# Fitting a nanobody to the bleomycin resistance protein

The site on the Streptomyces bleomycin resistance protein poses a mixed chemical problem. Its strands and loops set tryptophan, tyrosine, phenylalanine and histidine rings beside charges of both signs. A binder must cover those rings without stranding polar groups away from water or a partner.

Target sequence: MTPDFHRTVPVFRIFDVAKAHEFYLDYLGCTVDWEHRFEPGMPLYTQVSRGDLVLHLSEHHGDATPGSAVYTELSGVRALHAELAGKNYPYLRPGLEQDEIGTSFTLTDPFGNRLRFNEPGAAAQPSDGAPATGTCG

Starting nanobody (VHH): QVQLQESGGGLVQPGGSLRLSCAASGDVSSIVIMGWYRQSPGKQRELVATILPFGITYHVYSVKGRFTISRENAKNAWYLQMNSLKPEDTGVYYCHALSSRGGESWGQGTQVTVSS

Predicted complex (target, then binder):
């Protein structure tokens, strides 16, 4: 039988649920799909998502190492960046980076976890018939 | 979507044993967290036991040492072995799943009655 991989979901270590909600829900625009605790006051394990960006956030020791990172490709990275710049999360001012690989920026959550969002190079993508004017720098 | 069906409930005398089974169908590869809850007469539904994604199990204090949750991935099933049953264990037992591609799913429930 050939292996049949389905979904890979990154697990990030978190230490404070309120600060995680500020970053992932209020700022990044994810929604909570579900939360799980053994009992009230015990560590949280939760799934948050925005479109196909799906993350697990865990307060459980040992589920993940703090300061983990993910690299995510998307369409509309400039629109996401502009959306985030317009929000009330004053601790982040991510800069756009553009090179031959693409246009990207990186977010760091309150716990040191990083999300790098990249849209592959516009000059390498088919356009709707418009001339490509990209210049590699 | 994940669909869940319980079986194995029934009437048993104090000190007896039952084994509940939960069979999952549908998008079973998406199941991340699985567990058992129960609802006693006049009370809210409460967690009994659960299995986290990396294999840690948890049993609530009132059943610890008497109940054991387990899973059989080849059958897309998990179980609750209930030993040394007491009248206070009487209630409807529900299997529960949390999914990476969906939300939570509940079974229909199976009645467990512990009385002499």
């Amino acid at each position: 039988m050939t292996p049949d991989f389905h979904r890979t979901v990154p697990v990030f270590r978190i230490f404070d649920v309120a600060k995680a909600h500020e970053f992932y829900l209020d700022y990044l625009g994810c929604t909570v799909d579900w939360e799980h605790r053994f009992e009230p006051g015990m560590p949280l394990y939760t799934q948050v998502s925005r479109g196909d960006l799906v993350l697990h956030l865990s307060e459980h020791h040992g589920d993940a190492t703090p300061g983990s990172a993910v690299y995510t490709e998307l369409s509309g990275v400039r629109a996401l960046h502009a959306e985030l710049a317009g929000k009330n999360y004053p601790y982040l001012r991510p800069g756009l980076e553009q090179d031959e690989i693409g246009t990207s920026f990186t977010l760091t959550d309150p716990f040191g976890n990083r999300l790098r969002f990249n849209e592959p190079g516009a000059a390498a993508q088919p356009s709707d018939g418009a001339p490509a004017t990209g210049t590699c720098g | 979507q994940v669909q869940l069906q319980e079986s194995g409930g029934g009437l048993v005398q104090p000190g007896g044993s039952l084994r509940l089974s939960c069979a999952a169908s549908g998008d079973v590869s998406s199941i991340v967290i699985m567990g058992w809850y129960r609802q006693s007469p006049g009370k809210q539904r409460e967690l009994v036991a659960t299995i986290l994604p990396f294999g840690i199990t948890y049993h609530v204090y009132s059943v610890k040492g008497r109940f054991t949750i387990s899973r059989e991935n080849a059958k897309n099933a998990w179980y609750l072995q209930m030993n040394s049953l007491k009248p206070e264990d009487t209630g409807v037992y529900y299997c529960h799943a949390l999914s990476s591609r969906g939300g939570e799913s509940w079974g229909q429930g199976t009645q467990v009655t512990v009385s002499s």

Every structure and every effect on binding here is computed by a predictive model, and none is measured. Numbering is sequential along each chain rather than following an antibody scheme. Mutations always belong to the binder, and each trial modifies the current lead, initially the starting nanobody.

## 1. S29T, I33D, Y58S and S99E

Binder Ser29 rests against target His6, Ile33 against target Trp34, His36 and Tyr45, and Tyr58 against target Phe38, Glu39 and Met42. Binder Ser99 has a backbone hydrogen bond with target Trp34.

Predicted affinity falls sharply, and no reliable binding arrangement emerges. Burying aspartate among aromatic rings is a plausible cost, although simultaneous mutations prevent assigning blame.

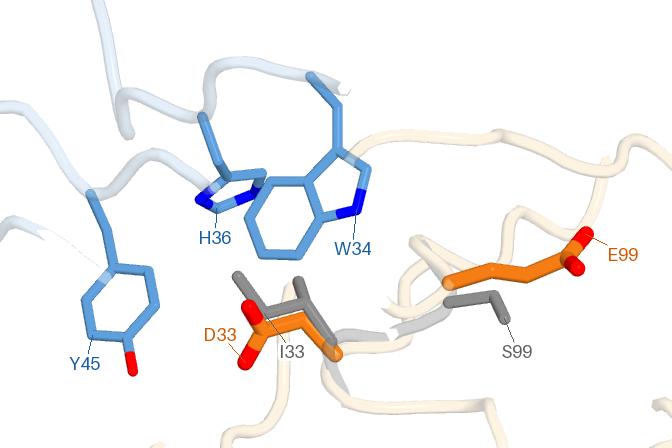
I33D and S99E overlaid on the earlier pose near target Trp34, His36 and Tyr45, with old side chains gray, new ones orange and target residues blue. Each close-up shows one of several predicted models, with close polar atoms joined by dashes; the description keeps to bonds found in a majority of the models.

## 2. T50V, L52M, F54Y and L98F

In CDR2, Thr50 hydrogen-bonds to target His36, Leu52 touches target Phe38 and His60, and Phe54 meets target Val11 and Asp63. In CDR3, Leu98 covers target Trp34 and His36.

The set is predicted to be strongly deleterious. The model cannot place the variant with confidence, perhaps because even conservative mutations alter shape enough to spoil a close fit.

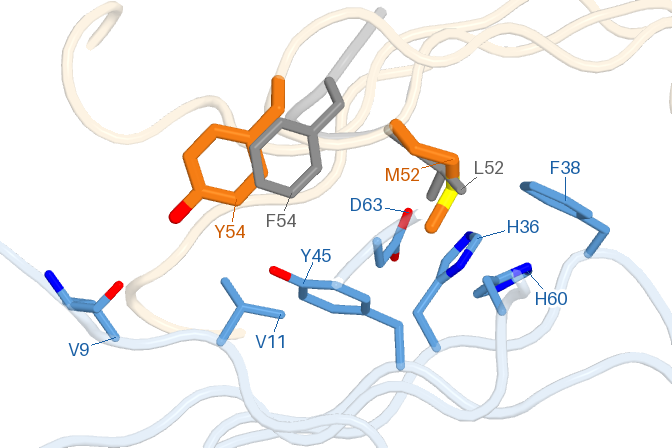
F54Y and L52M near target Val11, Phe38, His60 and Asp63.

## 3. S29N, I33T, T50Y and G102V

Binder Ser29 contacts target His6, binder Ile33 and Thr50 share target His36, and binder Gly102 grazes target Trp34 and Gln47.

This variant is a much poorer predicted binder, with no dependable pose. Threonine may cover the rings less well than isoleucine, and tyrosine may be too large for position 50.

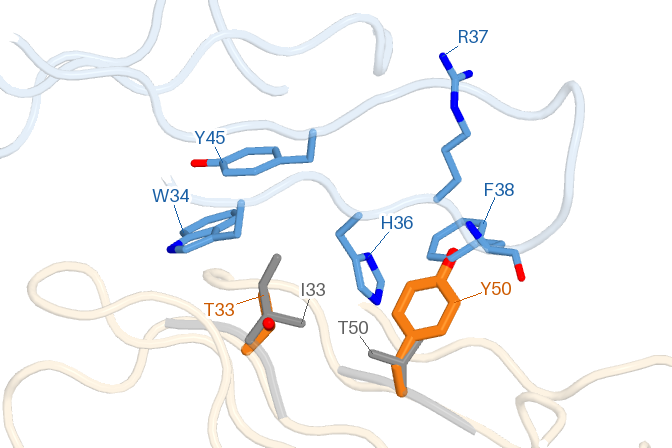
T50Y and I33T overlaid on the earlier pose near target Trp34, His36 and Phe38.

## 4. I33H, P53F, Y58F and S100N

Binder Ile33 and Pro53 both touch target Tyr45, while binder Tyr58 hydrogen-bonds to target Glu39. Binder Ser100 has backbone hydrogen bonds with target Arg7 and Gln47.

The mutations are expected to reduce affinity greatly, and the new contacts are uncertain. Replacing proline could loosen CDR2, while histidine brings polarity to a formerly nonpolar position.

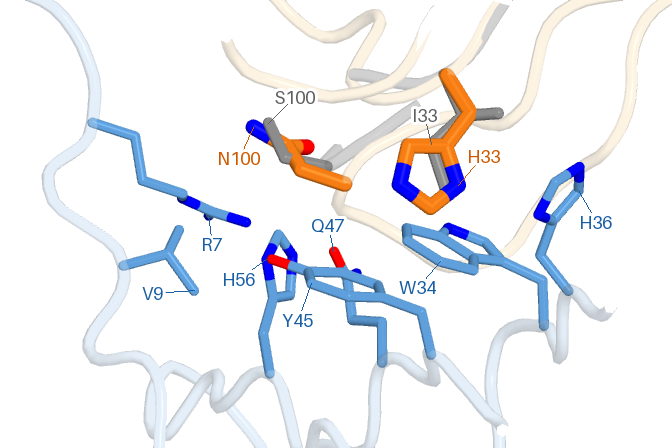
I33H and S100N overlaid on the earlier pose near target Arg7, Trp34, His36 and Gln47.

## 5. S100Y and R101Y

Binder Ser100 has backbone bonds with target Arg7 and Gln47. Its neighbor Arg101 lies against the same target arginine, bringing two positive charges together.

The pair is predicted to be neutral and is not kept. Binder Tyr100 contacts target Arg7, Val9 and Val54, retaining only the bond to Gln47, while binder Tyr101 makes little contact. Binder Ser29 gains a backbone bond with target Arg7, but binder Ile33 loses target Tyr45. Gains and losses may simply cancel.

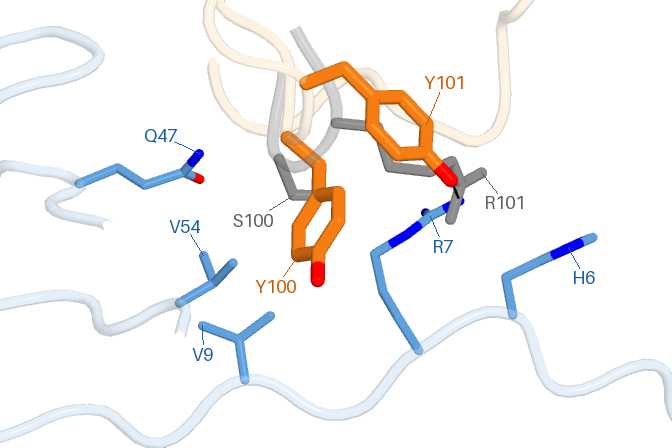
S100Y and R101Y near target Arg7, Val9, Gln47 and Val54.

## 6. L52A, F54Y, S99D and S100G

Binder Leu52 and Phe54 together cover target Phe38, His60, Val11 and Asp63. The two CDR3 serines share backbone bonds with target Trp34, Arg7 and Gln47.

By the model, the variant is far less likely to bind, and its placement is unresolved. Alanine removes packing surface, and glycine may make CDR3 costlier to hold in shape.

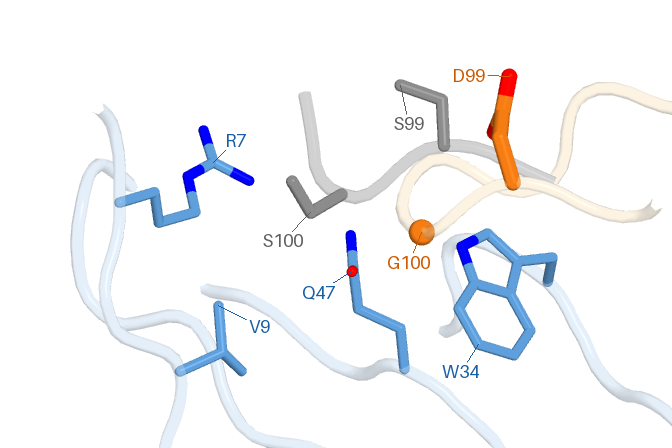
S100G and S99D near target Arg7, Trp34 and Gln47.

## 7. S29A and Y58I

Binder Ser29 touches target His6. Binder Tyr58 lies along target Phe38 and Met42 and hydrogen-bonds to target Glu39.

Predicted affinity drops steeply, leaving no trustworthy pose. An isoleucine side chain cannot hydrogen-bond, which may matter at position 58, but the effect of S29A cannot be separated.

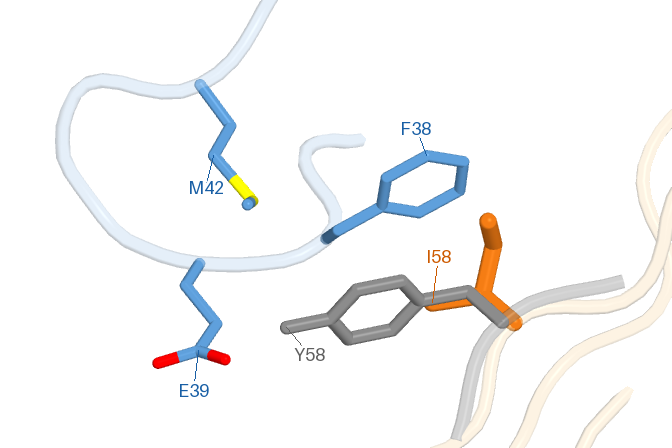
Y58I overlaid on the earlier pose near target Phe38, Glu39 and Met42.

## 8. Y58D and R101G

Binder Tyr58 bonds to target Glu39, and binder Arg101 sits beside the like-charged target Arg7.

The pair is predicted to be highly deleterious, and the model settles on no clear complex. Aspartate may be too short to replace tyrosine's contacts, and glycine's flexibility could offset any relief from charge repulsion.

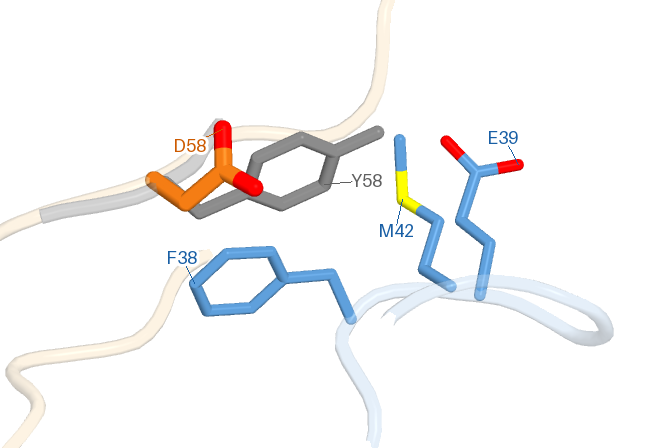
Y58D overlaid on the earlier pose near target Phe38, Glu39 and Met42.

## 9. V32P, L52I, I56L and L98I

Binder Val32 and Leu98 both contact target Trp34. Binder Leu52 leans on target Phe38 and His60, while binder Ile56 only brushes that phenylalanine.

The result is a far poorer predicted binder whose contacts cannot be read reliably. All four side chains remain nonpolar, so altered branching or proline's backbone constraint is a likelier cause than polarity.

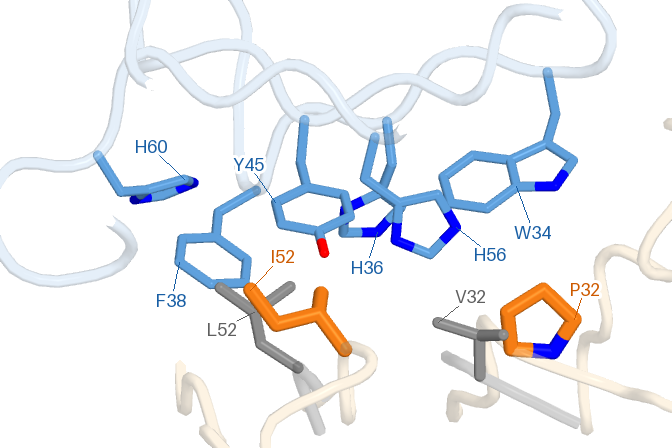
L52I and V32P near target Trp34, Phe38, His56 and His60.

## 10. T50Y, F54W, Y58F and L98Q

Binder Thr50 and Leu98 contact target His36, binder Phe54 meets target Val11 and Asp63, and binder Tyr58 bonds to target Glu39.

These mutations are expected to reduce affinity severely, and no convincing pose results. Larger rings at positions 50 and 54 could crowd the interface, while position 58 loses its hydroxyl.

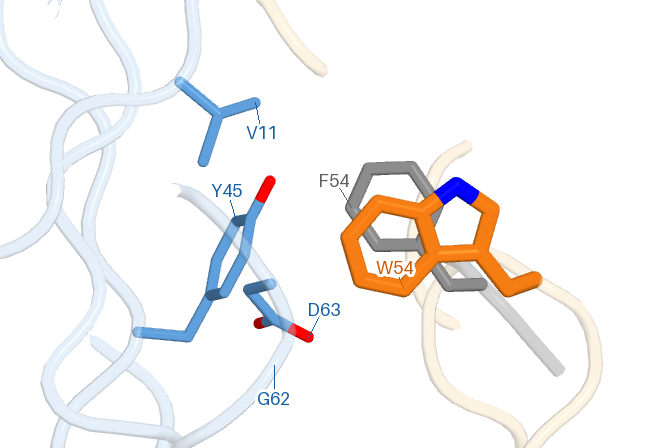
F54W overlaid on the earlier pose near target Val11, Tyr45 and Asp63.

## 11. S29Y and F54L

The current lead is still the starting nanobody, whose Ser29 touches target His6 and whose Phe54 touches target Val11 and Asp63.

Predicted affinity rises, and this variant becomes the current lead. Binder Tyr29 keeps target His6 and adds a backbone bond with target Arg7, while binder Leu54 keeps both partners. Binder Ile56 gains contact with target His60, and binder Ser100 gains a backbone bond with target Trp34. In exchange, binder Val32 loses target His56, Ile33 loses target Tyr45, and Thr50 loses its hydrogen bond to target His36.

The smaller leucine may let the loops settle more favorably, or tyrosine may steady CDR1. The trial does not distinguish these explanations.

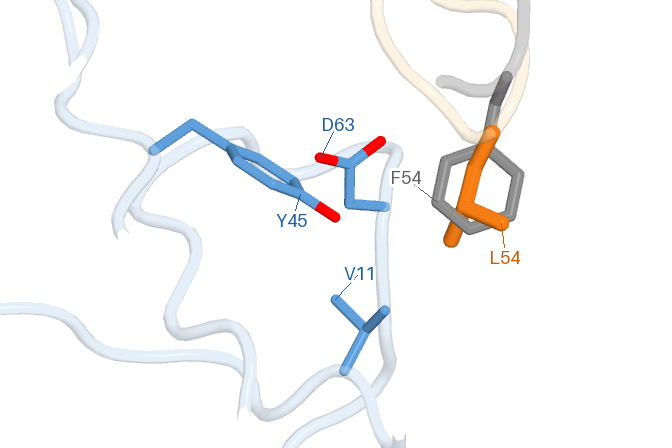
F54L near target Val11, Tyr45 and Asp63.

## 12. I56T, Y58E, S100D and G103E

Binder Ile56 now contacts target Phe38, His60 and Gly62, and binder Tyr58 still bonds to target Glu39. Binder Ser100 has backbone bonds with target Trp34 and Gln47, while binder Gly103 has no lasting partner.

The combination is predicted to be beneficial, and all four mutations enter the current lead. Binder Asp100 keeps those backbone bonds and forms a salt bridge with target Arg7. Binder Glu58 still touches target Phe38 but now hydrogen-bonds to target His36. Binder Leu52 trades target Phe38 for His36, and binder framework Val60 gains contact with that phenylalanine.

Binder Thr56 makes only glancing contact and Glu103 no steady contact. The two well-paired carboxylates are therefore the likeliest contributors, although neither is tested alone.

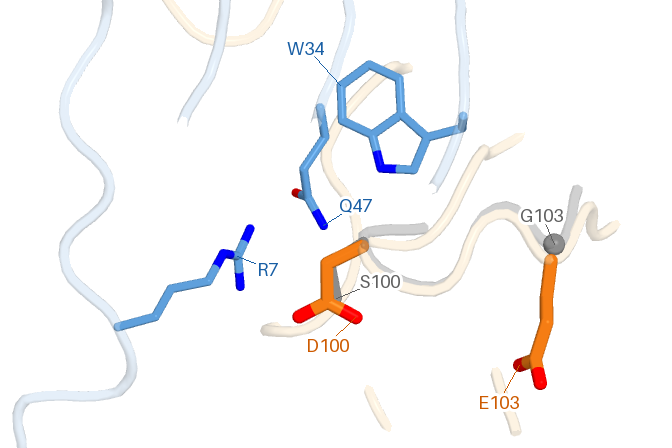
S100D and G103E, shown with target Arg7, Trp34 and Gln47.

## 13. I33H, L54N, D100Y and G102I

Binder Ile33 covers target Trp34 and His36, and binder Leu54 meets target Val11 and Asp63. In CDR3, Asp100 pairs with target Arg7, and Gly102 skims target Asp33 and Trp34.

Predicted affinity falls far below that of the current lead, with no credible pose. Two nonpolar side chains turn polar and the salt bridge loses its acid, any of which could contribute.

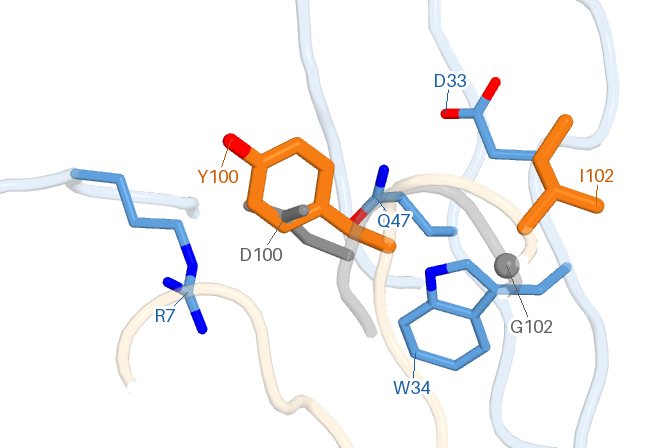
D100Y and G102I overlaid on the earlier pose near target Arg7, Asp33 and Trp34.

## 14. Y29W and T50R

Binder Tyr29 touches target His6 and has a backbone bond with target Arg7. Binder Thr50 nestles against target His36 and Phe38.

The variant is much less likely to bind, by the model. Binder Trp29 keeps the histidine contact but lacks the backbone bond. Binder Arg50 hydrogen-bonds to target His36 but loses target Phe38. The new bond probably cannot repay those losses and the cost of accommodating a long, charged side chain.

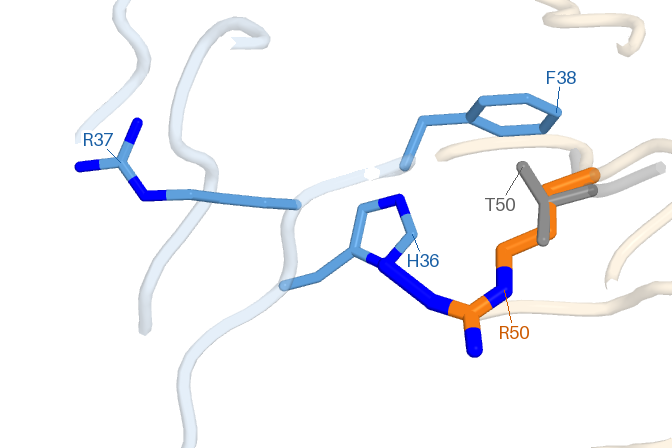
T50R near target His36, Arg37 and Phe38.

## 15. Y29P, V32S, T50H and S99A

Binder Tyr29 engages target His6 and Arg7, and binder Thr50 contacts target His36 and Phe38. Binder Val32 rests on target Trp34, which binder Ser99 only grazes.

The set is predicted to be strongly deleterious. Yet hydrogen bonds appear from binder Ser32, His50, Ala99 and Arg101 to target Arg7, His36, Trp34 and Ser49, respectively. Meanwhile, binder position 29 loses its backbone bond, binder Leu52 loses its packing against target His36, and binder Glu58 its bond there. New hydrogen bonds often just replace bonds to water, so they may be worth less than the contacts displaced.

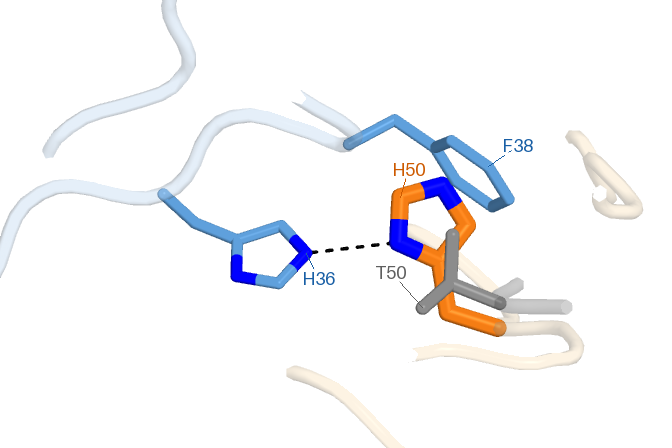
T50H near target His36 and Phe38.

## 16. I33W, L54Y, D100F and R101F

Binder Ile33 contacts target Trp34 and His36, and binder Leu54 touches target Val11 and Asp63. Binder Asp100 bridges to target Arg7, while binder Arg101 hardly reaches the target.

This is a much poorer predicted binder, and its orientation is uncertain. Four aromatic replacements may overfill the interface, besides removing the salt bridge.

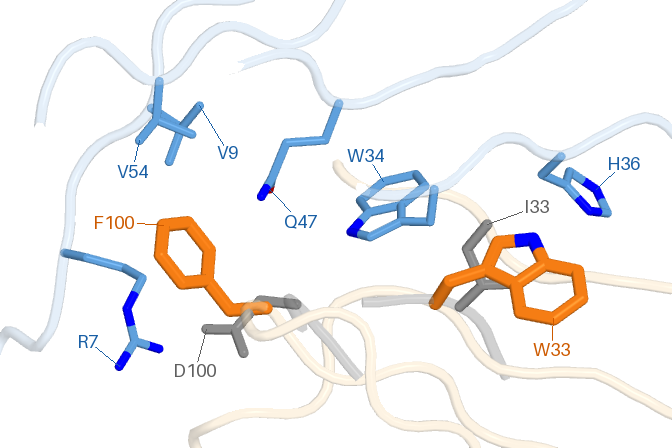
D100F and I33W near target Arg7, Trp34, His36 and Gln47.

## 17. I33R and T50V

Binder Ile33 and Thr50 share target His36 and also touch target Trp34 and Phe38, respectively.

Predicted affinity falls steeply, and the nanobody shifts. Binder Arg33 forms a salt bridge with target Asp63 and contacts target Phe38 and Tyr45, while binder Val50 keeps only the phenylalanine. The framework gains contacts, but binder Tyr29 loses its bond to target Arg7, Leu52 loses target His36, and Leu54 loses target Val11. Satisfying the new charge may pull the binder away from a better fit.

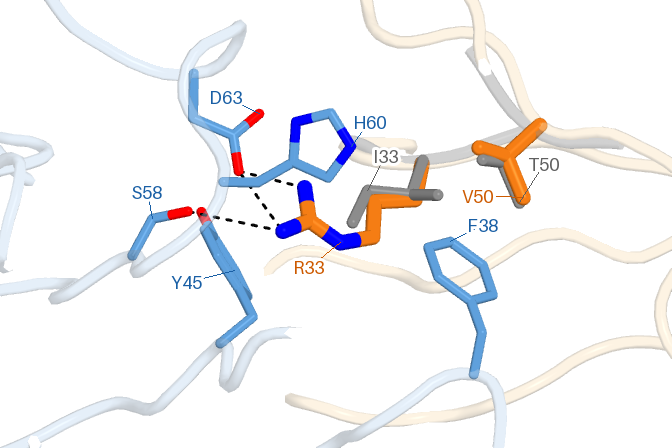
I33R and T50V near target Phe38, Tyr45 and Asp63, with the old binder overlaid on the new pose.

## 18. L54I, T56S, D100N and G102Y

Binder Leu54 meets target Val11 and Asp63, and binder Asp100 pairs with target Arg7. Binder Thr56 and Gly102 touch the target only lightly.

The mutations are expected to reduce affinity greatly, and no well-defined complex emerges. Asparagine resembles aspartate but lacks its charge, which may matter, as may tyrosine's bulk in place of glycine.

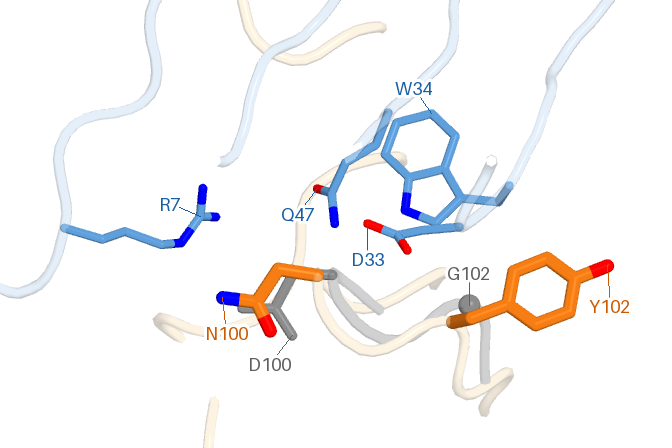
D100N and G102Y near target Arg7, Asp33, Trp34 and Gln47.

## What this target asks of a binder

The best design comes from trial 12 and carries S29Y, F54L, I56T, Y58E, S100D and G103E. It is a far better predicted binder than the starting nanobody, with a confidently modelled interface.

Final sequence: QVQLQESGGGLVQPGGSLRLSCAASGDVYSIVIMGWYRQSPGKQRELVATILPLGTTEHVYSVKGRFTISRENAKNAWYLQMNSLKPEDTGVYYCHALSDRGEESWGQGTQVTVSS

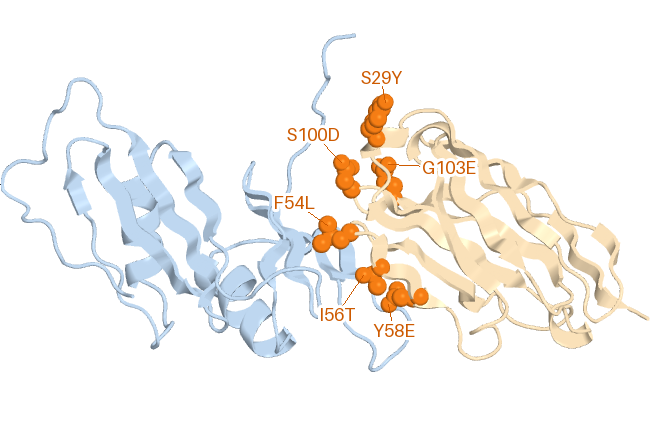
The final complex, with the target pale blue, the binder pale orange and side chains that differ from the start as orange spheres.

The predictions favor compact, largely nonpolar side chains over the target's rings. Binder Val32, Ile33 and Leu98 cover target Trp34, while binder Ile33, Thr50 and Leu52 meet target His36. Binder Leu47, Thr50 and Val60 contact target Phe38, Pro53 meets target Tyr45 and His56, and Leu54 reaches target Val11 and Asp63.

Around this core, they favor polar groups with specific partners: an acid at binder position 100 for target Arg7, glutamate at 58 for target His36, and tyrosine at 29 beside target His6. Backbone bonds tie binder Tyr29 and Ile31 to target Arg7, and binder Asp100 to target Trp34 and Gln47.

Because every mutation comes in a group, the warnings are inferences. The predictions argue against polar or bulky residues at binder position 33, replacing Thr50, larger rings at 54, bulk at 102, and removing the charge of Asp100. They also discourage adding hydrogen bonds or salt bridges at the expense of existing packing.